# Nanobody variants against the RelE toxin of Pseudonocardiaceae

The nanobody covered a surface where a strand, neighbouring helices and nearby loops come together on RelE, the mRNA-degrading endonuclease of a RelBE toxin-antitoxin system from Pseudonocardiaceae. Structures and changes in binding were all computed, and none was measured.

Target sequence: MTKLNHDASPSAYGVRMSEQAEKGLKQLRPERLADTAMSFIWNDLPSDPTEYGDYGRKLHGALTGKYSAKRKKFRIVYRITSNPDMIEILEIHPR

Starting nanobody (VHH): DVQLVESGGGLVQPGGSLRLSCAASESSFSKYMMAWYRQGPGEQRELVAVILTRGLQFYADSVKGRFTISRDNAKNMVYLLMSNLRPEDTAVYYCNRGRFQPWGQGTQVTVSS

Computed backbone of the complex, before any changes:
């Protein structure tokens, strides 16, 4: 199956955040970086959170079943569930 | 099967205030991040504010210092208190738990003299 254009029919993913991820978000410095991370999580990642999108990479080994997305100043670890389609942000760390 | 109903919009003069409400029909509401969006005439929907399940808040630069998002998990409610309103705040306002989730009908806010 060929990968579809992001404009054509994006998957409908809701977003939630673990307590650990919320702590990581609050600890990002400078504080404006938390705004940047929140914007990425809410506006960008849900268009295609899988390894076929622009951002996500599957993780392996002990982290099998999880994904990572790396940005210039931070990275996130998350998982994707279905029924309903959700992204759960598990960890947020500085880079 | 979640239903979100926005209310509280209306016509207000510049400098005025309004409180918008978002009611959820589902008790699992408290486990979701919630957001307010708005869409002005001829514009794309834009994110206005986000509130995390534990109360941490984020705002678009255009509304920082003027708008306050809050939630009452016991009542399955999210609110947007809008102060010092400007004509450019005129839009249909929507609450949602994900950008690509189904949208409600929204509530119209019109700021005009």
């Amino acid at each position: 199956m060929t990968k579809l254009n992001h404009d054509a029919s994006p998957s409908a993913y809701g977003v939630r955040m673990s307590e650990q991820a919320e702590k990581g978000l609050k600890q990002l410095r400078p504080e404006r970086l938390a705004d940047t991370a929140m914007s990425f999580i809410w506006n960008d990642l849900p268009s295609d959170p899988t390894e076929y999108g622009d951002y996500g990479r599957k993780l392996h080994g002990a982290l099998t079943g999880k994904y990572s997305a790396k940005r210039k100043k931070f990275r996130i670890v998350y998982r994707i569930t279905s029924n309903p389609d959700m992204i759960e942000i598990l960890e947020i760390h500085p880079r | 099967d979640v239903q979100l109903v926005e209310s509280g919009g209306g016509l207000v003069q510049p400098g005025g205030s309004l409180r918008l409400s978002c009611a959820a029909s589902e008790s699992s509401f408290s486990k979701y991040m919630m957001a307010w969006y708005r869409q002005g005439p001829g514009e794309q929907r834009e994110l206005v504010a986000v509130i995390l399940t534990r109360g941490l808040q984020f705002y678009a630069d255009s509304v920082k210092g003027r708008f306050t998002i809050s939630r009452d998990n016991a009542k399955n409610m999210v609110y947007l208190l809008m102060s010092n309103l400007r004509p450019e705040d005129t839009a249909v306002y929507y609450c949602n738990r994900g950008r690509f989730q189904p949208w409600g009908q929204g509530t119209q806010v019109t700021v005009s003299s």

Residues are numbered sequentially along each chain, not by an antibody scheme. At the start, the nanobody's CDR1 and framework gathered around target Trp42, while CDR2 lay against target Glu19, Glu22, Lys26 and Met38. All mutations were in the nanobody. Each variant was built on and compared with the template, the best design up to that point.

Variant 1. Arg54Asn and Phe58Arg in CDR2, with Gly98Leu in CDR3, were expected to hurt binding. In the template, Arg54 lay against target Glu19 and Glu22, Phe58 against target Leu25, Ala34, Asp35 and Met38, and Gly98 only grazed the surface. The variant could not be placed reliably. Removing a positive charge beside glutamates and adding one to a mostly nonpolar patch may both have contributed.

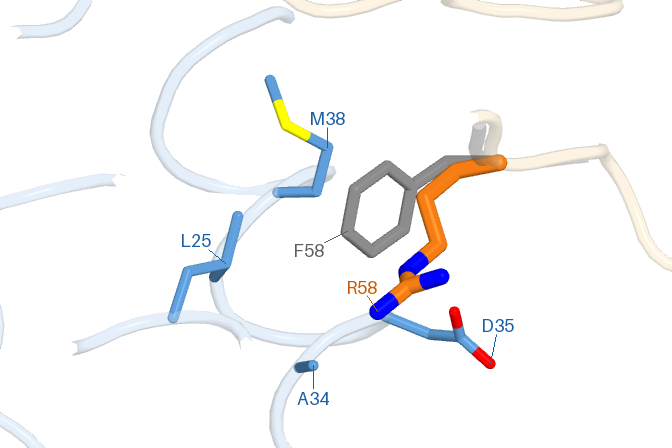
Phe58Arg, laid onto the template's pose near target Leu25, Ala34, Asp35 and Met38, with the old side chain gray, the new one orange and target residues blue. Here and below, any dashes link polar atoms that lie close in one sampled model; a bond that most other predictions lack is treated as absent in the text.

Variant 2. With Met33Ser in CDR1, Arg54Leu and Gly98Lys, predicted affinity fell. Met33 had reached across target Val15, Arg16, Met17, Met38 and Trp42, a span too wide for serine, and leucine offered the target's glutamates no charge. No dependable model of the complex emerged, so these explanations remained inferences.

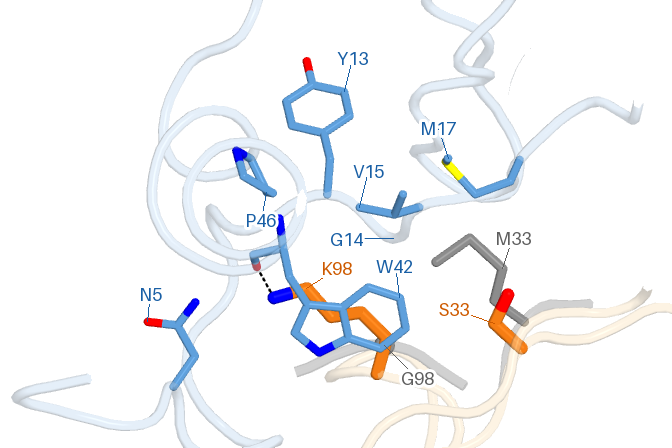
Met33Ser and Gly98Lys, with target Tyr13, Val15, Met17 and Trp42.

Variant 3. Met33Asp, together with Arg97Leu and Phe100Arg in CDR3, gave a predicted gain. Asp33 kept contact with target Trp42 and hydrogen-bonded to the target backbone at Met17. Phe100 had lacked a steady partner, whereas Arg100 lay against target Ala12 and Tyr13 and formed a salt bridge with Asp85. Leu97 lost the arginine's faint contact. Elsewhere, nanobody Tyr37, Leu47 and Arg54 made new hydrogen bonds involving backbone atoms, while Thr53 lost its bond to target Glu22. No mutation could be credited alone, and all three entered the template.

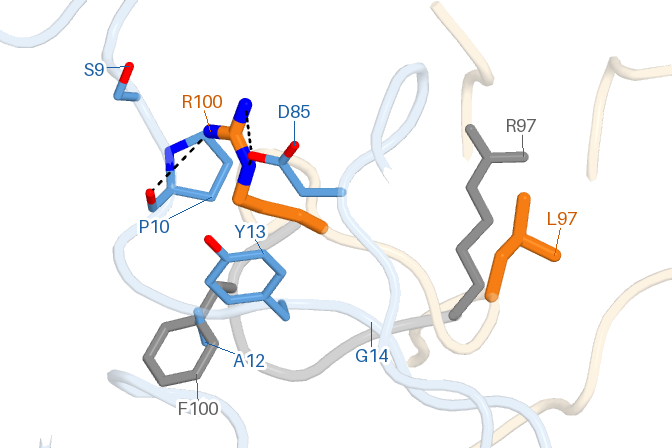
Phe100Arg and Arg97Leu, with the old binder laid onto the new pose, near target Ala12, Tyr13 and Asp85.

Variant 4. Leu52Arg in CDR2, Arg100Val and Gln101Met in CDR3 ranked far lower, and the binding mode was left unresolved. Leu52 had rested on target Met17 and Glu22, while Gln101 only brushed target Pro10. Valine could not have kept Arg100's salt bridge to target Asp85, one plausible part of the loss.

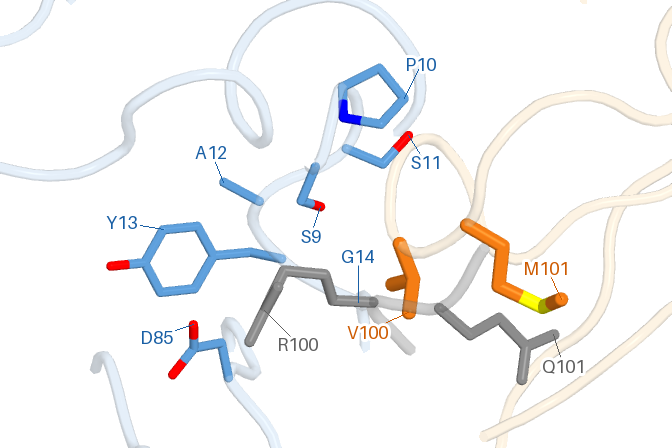
Arg100Val and Gln101Met, with target Pro10, Ala12, Tyr13 and Asp85.

Variant 5. The combination of Asp33Asn, Gly98Asn and Arg100Tyr was predicted to be severely damaging. It removed the charges at positions 33 and 100, and added a side chain where Gly98 shared a backbone hydrogen bond with target Val15. Such close approach may leave little room, although no trustworthy structure was obtained to show a clash.

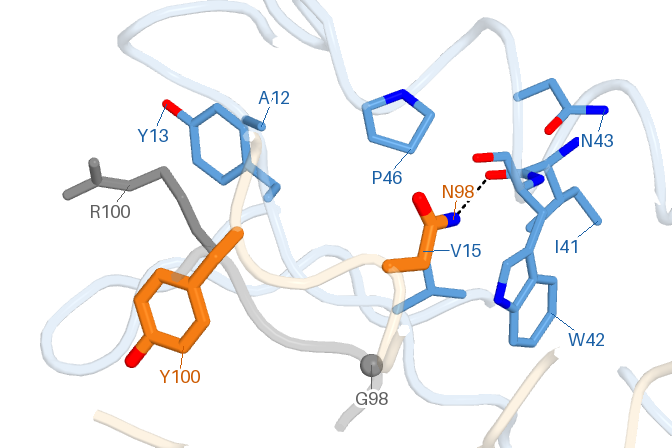
Arg100Tyr and Gly98Asn, with target Ala12, Tyr13, Val15 and Trp42.

Variant 6. Asp33Asn and Leu52Ile brought a large predicted loss, with no convincing placement on the target. Asparagine is generally a weaker acceptor than aspartate for a backbone hydrogen bond like that to target Met17. Isoleucine branches closer to the main chain than leucine and may have fitted differently against target Met17 and Glu22. Either could have mattered.

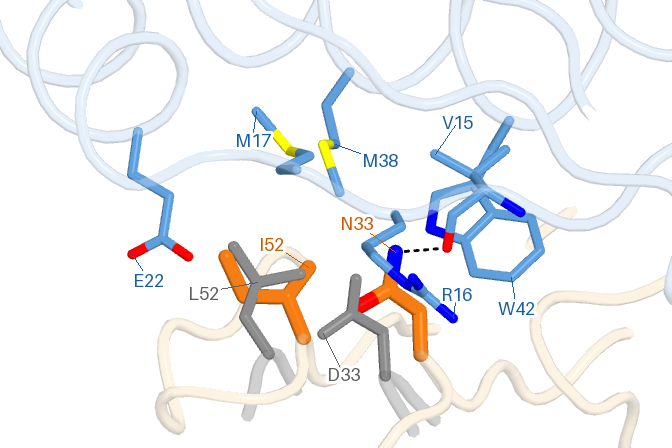
Asp33Asn and Leu52Ile, with target Arg16, Met17, Glu22 and Trp42.

Variant 7. After Asp33Lys, Ala35Phe in CDR1 and Arg99Leu in CDR3, predicted affinity fell sharply. Asp33 and Ala35 had both touched target Trp42, and Arg99 had lain along target Pro84 and Met86. The new complex was too uncertain to interpret. Lysine could not accept Asp33's hydrogen bond, and phenylalanine may have crowded the tryptophan.

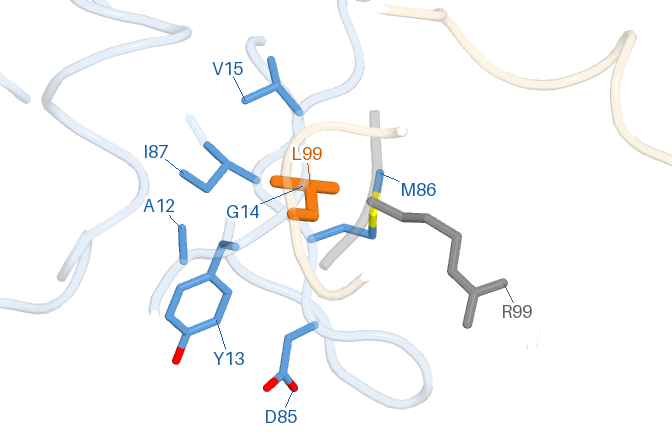
Arg99Leu, laid onto the template's pose near target Tyr13, Val15, Asp85 and Met86.

Variant 8. Asp33Lys, paired with Val50Ile and Leu56Asn in CDR2, was expected to hurt badly. Val50 had sat against target Met38 and Trp42, and Leu56 against target Glu22 and Lys26. The model did not settle on an arrangement. The charge reversal near target Arg16 was a likely liability, but could not be separated from the CDR2 changes.

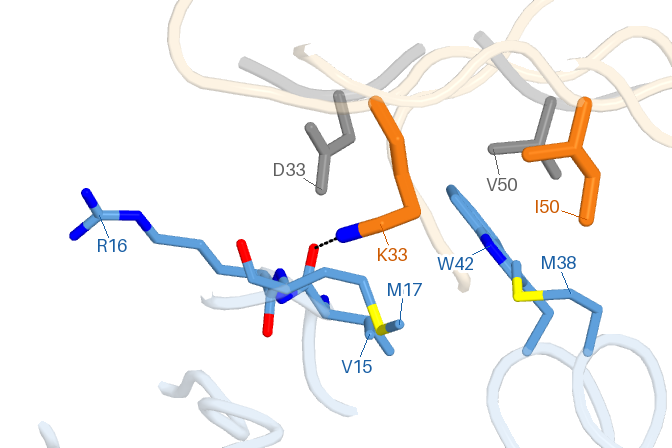
Asp33Lys and Val50Ile, with target Arg16, Met17, Met38 and Trp42.

Variant 9. Ala35Glu and Thr53Arg in CDR2 were predicted to be advantageous. Glu35 touched target Trp42, as alanine had. Thr53 had no steady contact, but Arg53 reached the backbone of target Met17 with a hydrogen bond and lay along target Arg16 despite their like charges. Nanobody Arg54 gained a salt bridge to target Glu19, and Arg99 a hydrogen bond to the backbone of target Tyr13. These gains apparently outweighed hydrogen bonds lost by nanobody Tyr37, Leu47 and Arg54. Both mutations were carried forward.

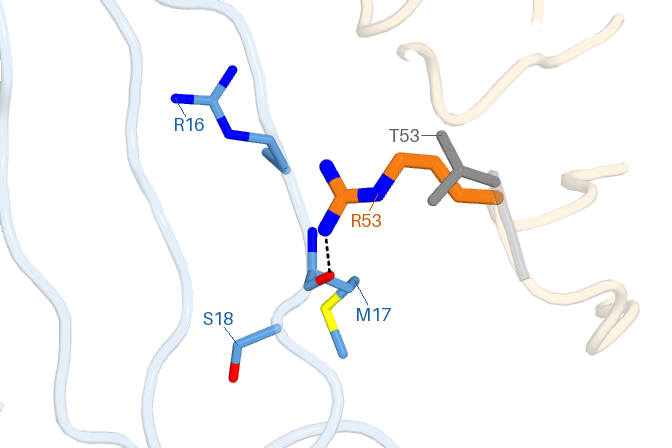
Thr53Arg, with target Arg16, Met17 and Ser18.

Variant 10. Asp33Asn, Arg54Gly and Arg100Tyr ranked much lower, and the nanobody shifted on the target. Asn33 lost the hydrogen bond to target Met17 and scarcely reached the surface. Gly54 made a backbone hydrogen bond to target Glu22 in place of salt bridges to Glu19 and Glu22. Tyr100 kept contact with target Pro84 and Met86 but not Gly14. New CDR2 packing apparently did not make up for the lost polar anchors.

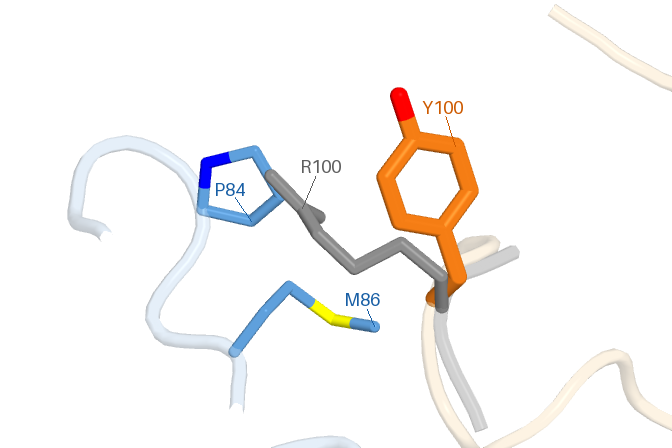
Arg100Tyr, with the old binder laid onto the new pose, beside target Pro84 and Met86.

Variant 11. Changing CDR3 by Gly98His, Arg99Leu and Arg100Lys produced a steep predicted loss and no credible complex. In this template, Arg99 hydrogen-bonded to target Ser11 and the backbone of Tyr13 and Trp42, and lay against Val15, Trp42 and Pro46. Leucine has no polar side-chain atoms for such bonds, and histidine may have disturbed Gly98's pairing with target Val15.

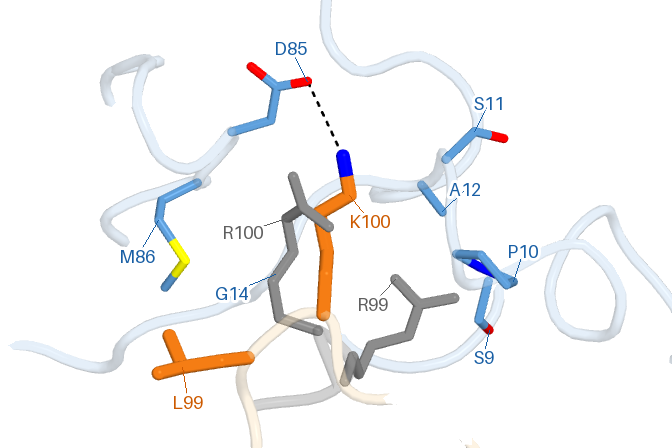
Arg100Lys and Arg99Leu, with target Ser11, Ala12, Gly14 and Met86.

Variant 12. Glu35Tyr, Phe58Lys and Arg100Phe were predicted to be highly damaging. The original residues had touched target Trp42, Asp35 and Met38, and Gly14, Pro84 and Met86, respectively. Lysine might have suited target Asp35, but it removed a ring from Met38, and tyrosine added bulk beside Trp42. The orientation remained uncertain, as did the cause.

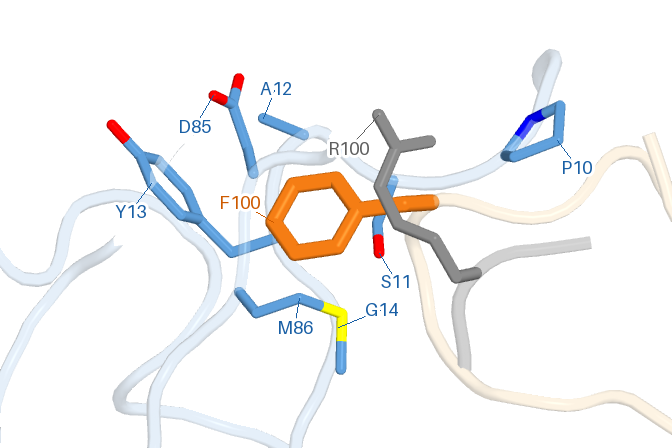
Arg100Phe, laid onto the template's pose near target Tyr13, Gly14, Asp85 and Met86.

Variant 13. With Val50Ala, Leu52Ile and Arg100Lys, predicted affinity dropped a long way. Ala50 no longer reached target Trp42 and only skimmed Met38. Ile52 kept target Met17 and Glu22 but also lost Trp42. Lys100 gave up target Pro84 and gained a hydrogen bond to the backbone of Ala12. Thinner nonpolar packing around the tryptophan was a plausible cause.

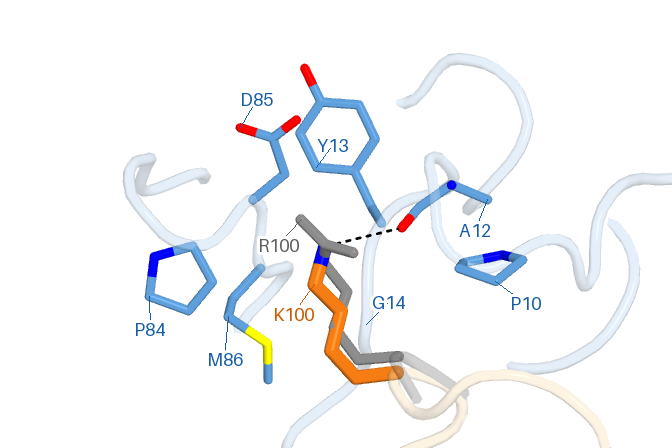
Arg100Lys, with target Ala12, Gly14, Pro84 and Met86.

Variant 14. Asp33Tyr and Leu56Ile ranked well below the template, with no reliable binding geometry. Leu56 had touched only target Lys26, and its replacement was chemically mild. The likelier problem was a large ring where a short carboxylate had fitted between target Trp42 and the Met17 backbone.

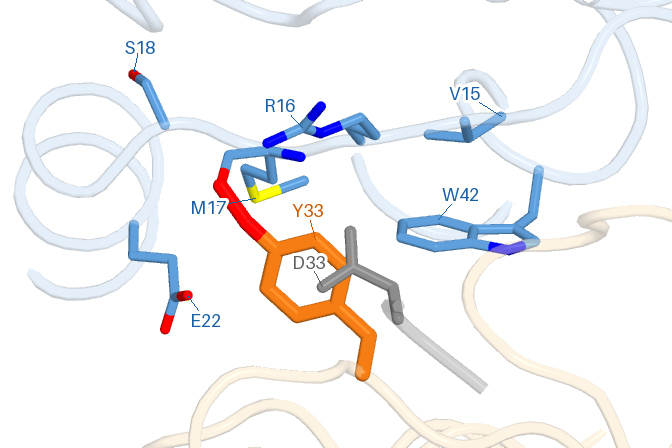
Asp33Tyr, with target Arg16, Met17 and Trp42.

Variant 15. Asp33Ser, Arg53Ile and Gln101Gly were expected to hurt. Ser33 still touched target Trp42, but neither it nor Ile53 kept a hydrogen bond to target Met17. The nanobody moved, and its CDR2 backbone bonded to target Glu22 while Arg54 lost its salt bridge there, apparently a poor exchange. Position 101 had no steady contact before or after.

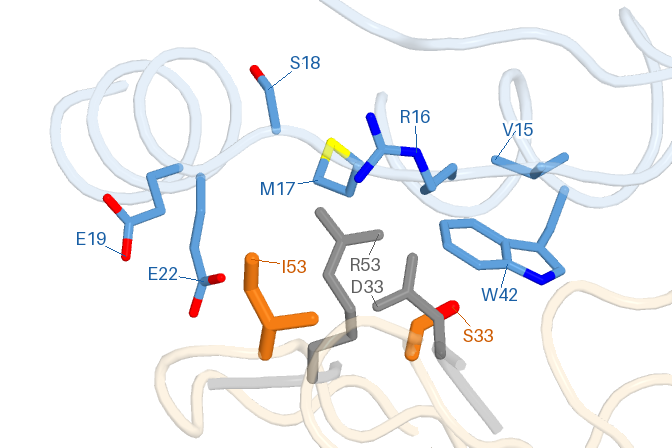
Arg53Ile and Asp33Ser, with target Met17, Glu19, Glu22 and Trp42.

Variant 16. Phe58Ser, Gly98Phe and Gln101Val led to a major predicted loss. Serine removed the ring that lay on target Asp35 and Met38, and phenylalanine added bulk where Gly98 met the backbone of target Val15. Gln101 had no steady contact to lose. With the variant's position undetermined, both the cavity and the crowding were conjecture.

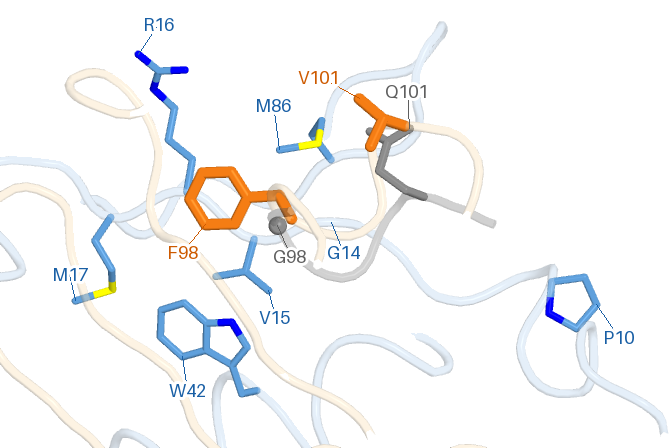
Gly98Phe and Gln101Val, with target Gly14, Val15, Met17 and Trp42.

Variant 17. With Met34Phe in CDR1, Glu35Ala and Gln101Gly, predicted affinity rose sharply. Phe34 just reached target Trp42, Ala35 packed against it, and Gly101 had no steady contact. Nanobody Tyr37, Leu47 and Arg54 recovered their hydrogen bonds to target Trp42, Asn43 and Met17, although Leu52, Gly98 and Arg99 each lost contacts. Alanine may have let the framework sit better than a charged glutamate beside the tryptophan, but the contacts did not fully explain so large a gain. This variant became the template.

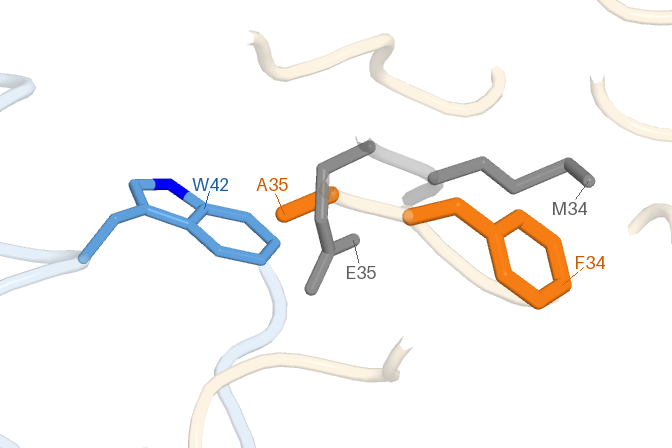
Glu35Ala and Met34Phe, with target Trp42.

Variant 18. Phe34Trp and Arg54Asn gave a predicted loss. Trp34 touched target Trp42 as lightly as phenylalanine had. Asn54 hydrogen-bonded to target Glu22, but lost arginine's salt bridges to Glu19 and Glu22 and its bond to the Met17 backbone. Nanobody Phe58 also left target Asp35. The shorter, neutral side chain at position 54 was the likelier cause.

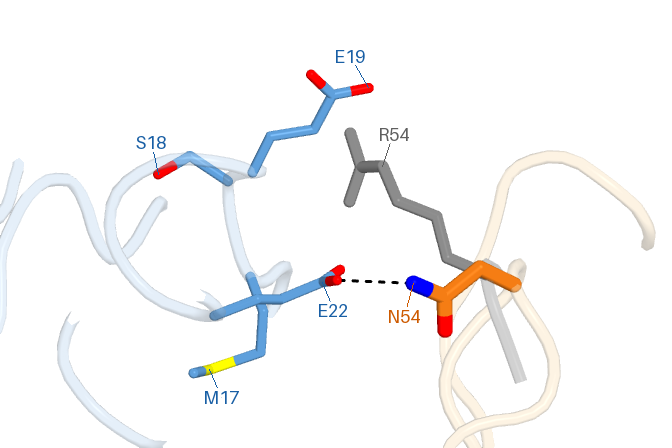
Arg54Asn, with target Met17, Glu19 and Glu22.

Variant 19. Arg54Leu and Phe58Tyr were predicted to be very damaging. Leu54 kept none of the arginine's contacts. Tyr58 added target Leu25 and Ala34 to Asp35 and Met38, but nanobody Tyr37 and Leu47 lost their hold on target Trp42 and Asn43. The wider aromatic contact apparently could not offset those losses.

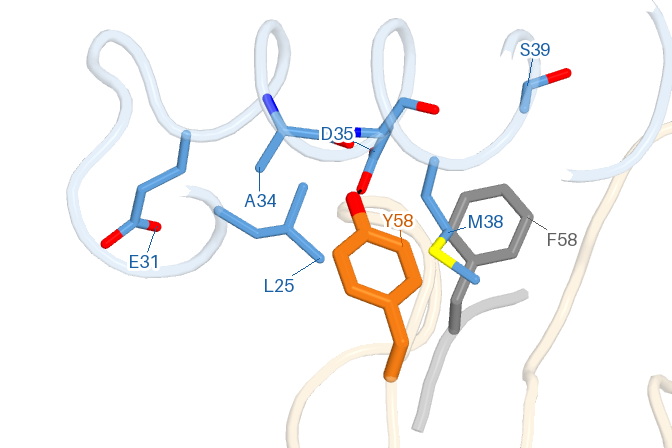
Phe58Tyr, with target Leu25, Ala34, Asp35 and Met38.

Variant 17 was the best design overall, with a confidently modelled interface and a large predicted gain over the start. It carried Met33Asp, Met34Phe, Thr53Arg, Arg97Leu, Phe100Arg and Gln101Gly, with position 35 back at alanine.

Final sequence: DVQLVESGGGLVQPGGSLRLSCAASESSFSKYDFAWYRQGPGEQRELVAVILRRGLQFYADSVKGRFTISRDNAKNMVYLLMSNLRPEDTAVYYCNLGRRGPWGQGTQVTVSS

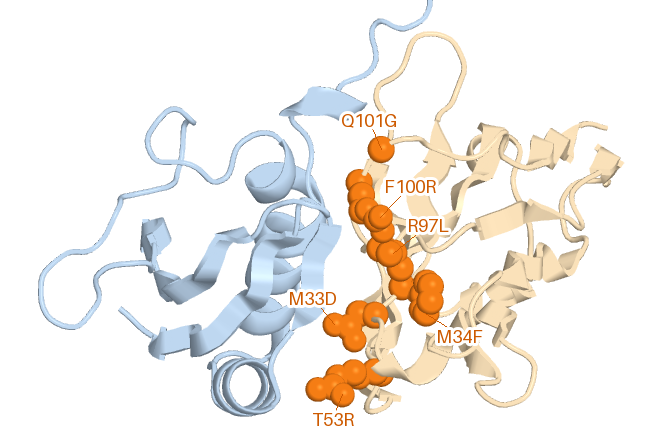
The final complex, with the target pale blue, the nanobody pale orange and side chains that differ from the start as orange spheres.

Because mutations always came in groups, the preferences at single positions were inferred from recurring patterns. The predictions favored close packing around target Trp42 and Met38, supplied by the nanobody's small Ala35, nonpolar Leu47 and Val50, and aromatic Phe58. Framework Tyr37 added a hydrogen bond to the Trp42 backbone, and Lys64 a salt bridge with target Asp35. Glutamate at nanobody position 35 was tolerated, but aromatic residues there appeared only in variants with large predicted losses.

The target backbone at Met17 favored a short, acidic acceptor, Asp33, with the nanobody's Leu52 packed nearby. Target Glu19 and Glu22 favored a long, positive side chain, Arg54. In CDR3, the models favored backbone pairing with target Tyr13 and Val15, glycine at position 98, and arginines at 99 and 100, which finally lay against target Asn43 and Pro46, and Tyr13 and Pro84, respectively.

The predictions argued against adding a side chain at nanobody position 98, neutralizing Arg54, replacing Asp33, Arg99 or Arg100, and shrinking Val50 or Phe58. Even variants with conservative exchanges, such as Asp33Asn, Leu52Ile and Arg100Lys, ranked far lower, which suggested that this surface selected for exact shape as well as charge.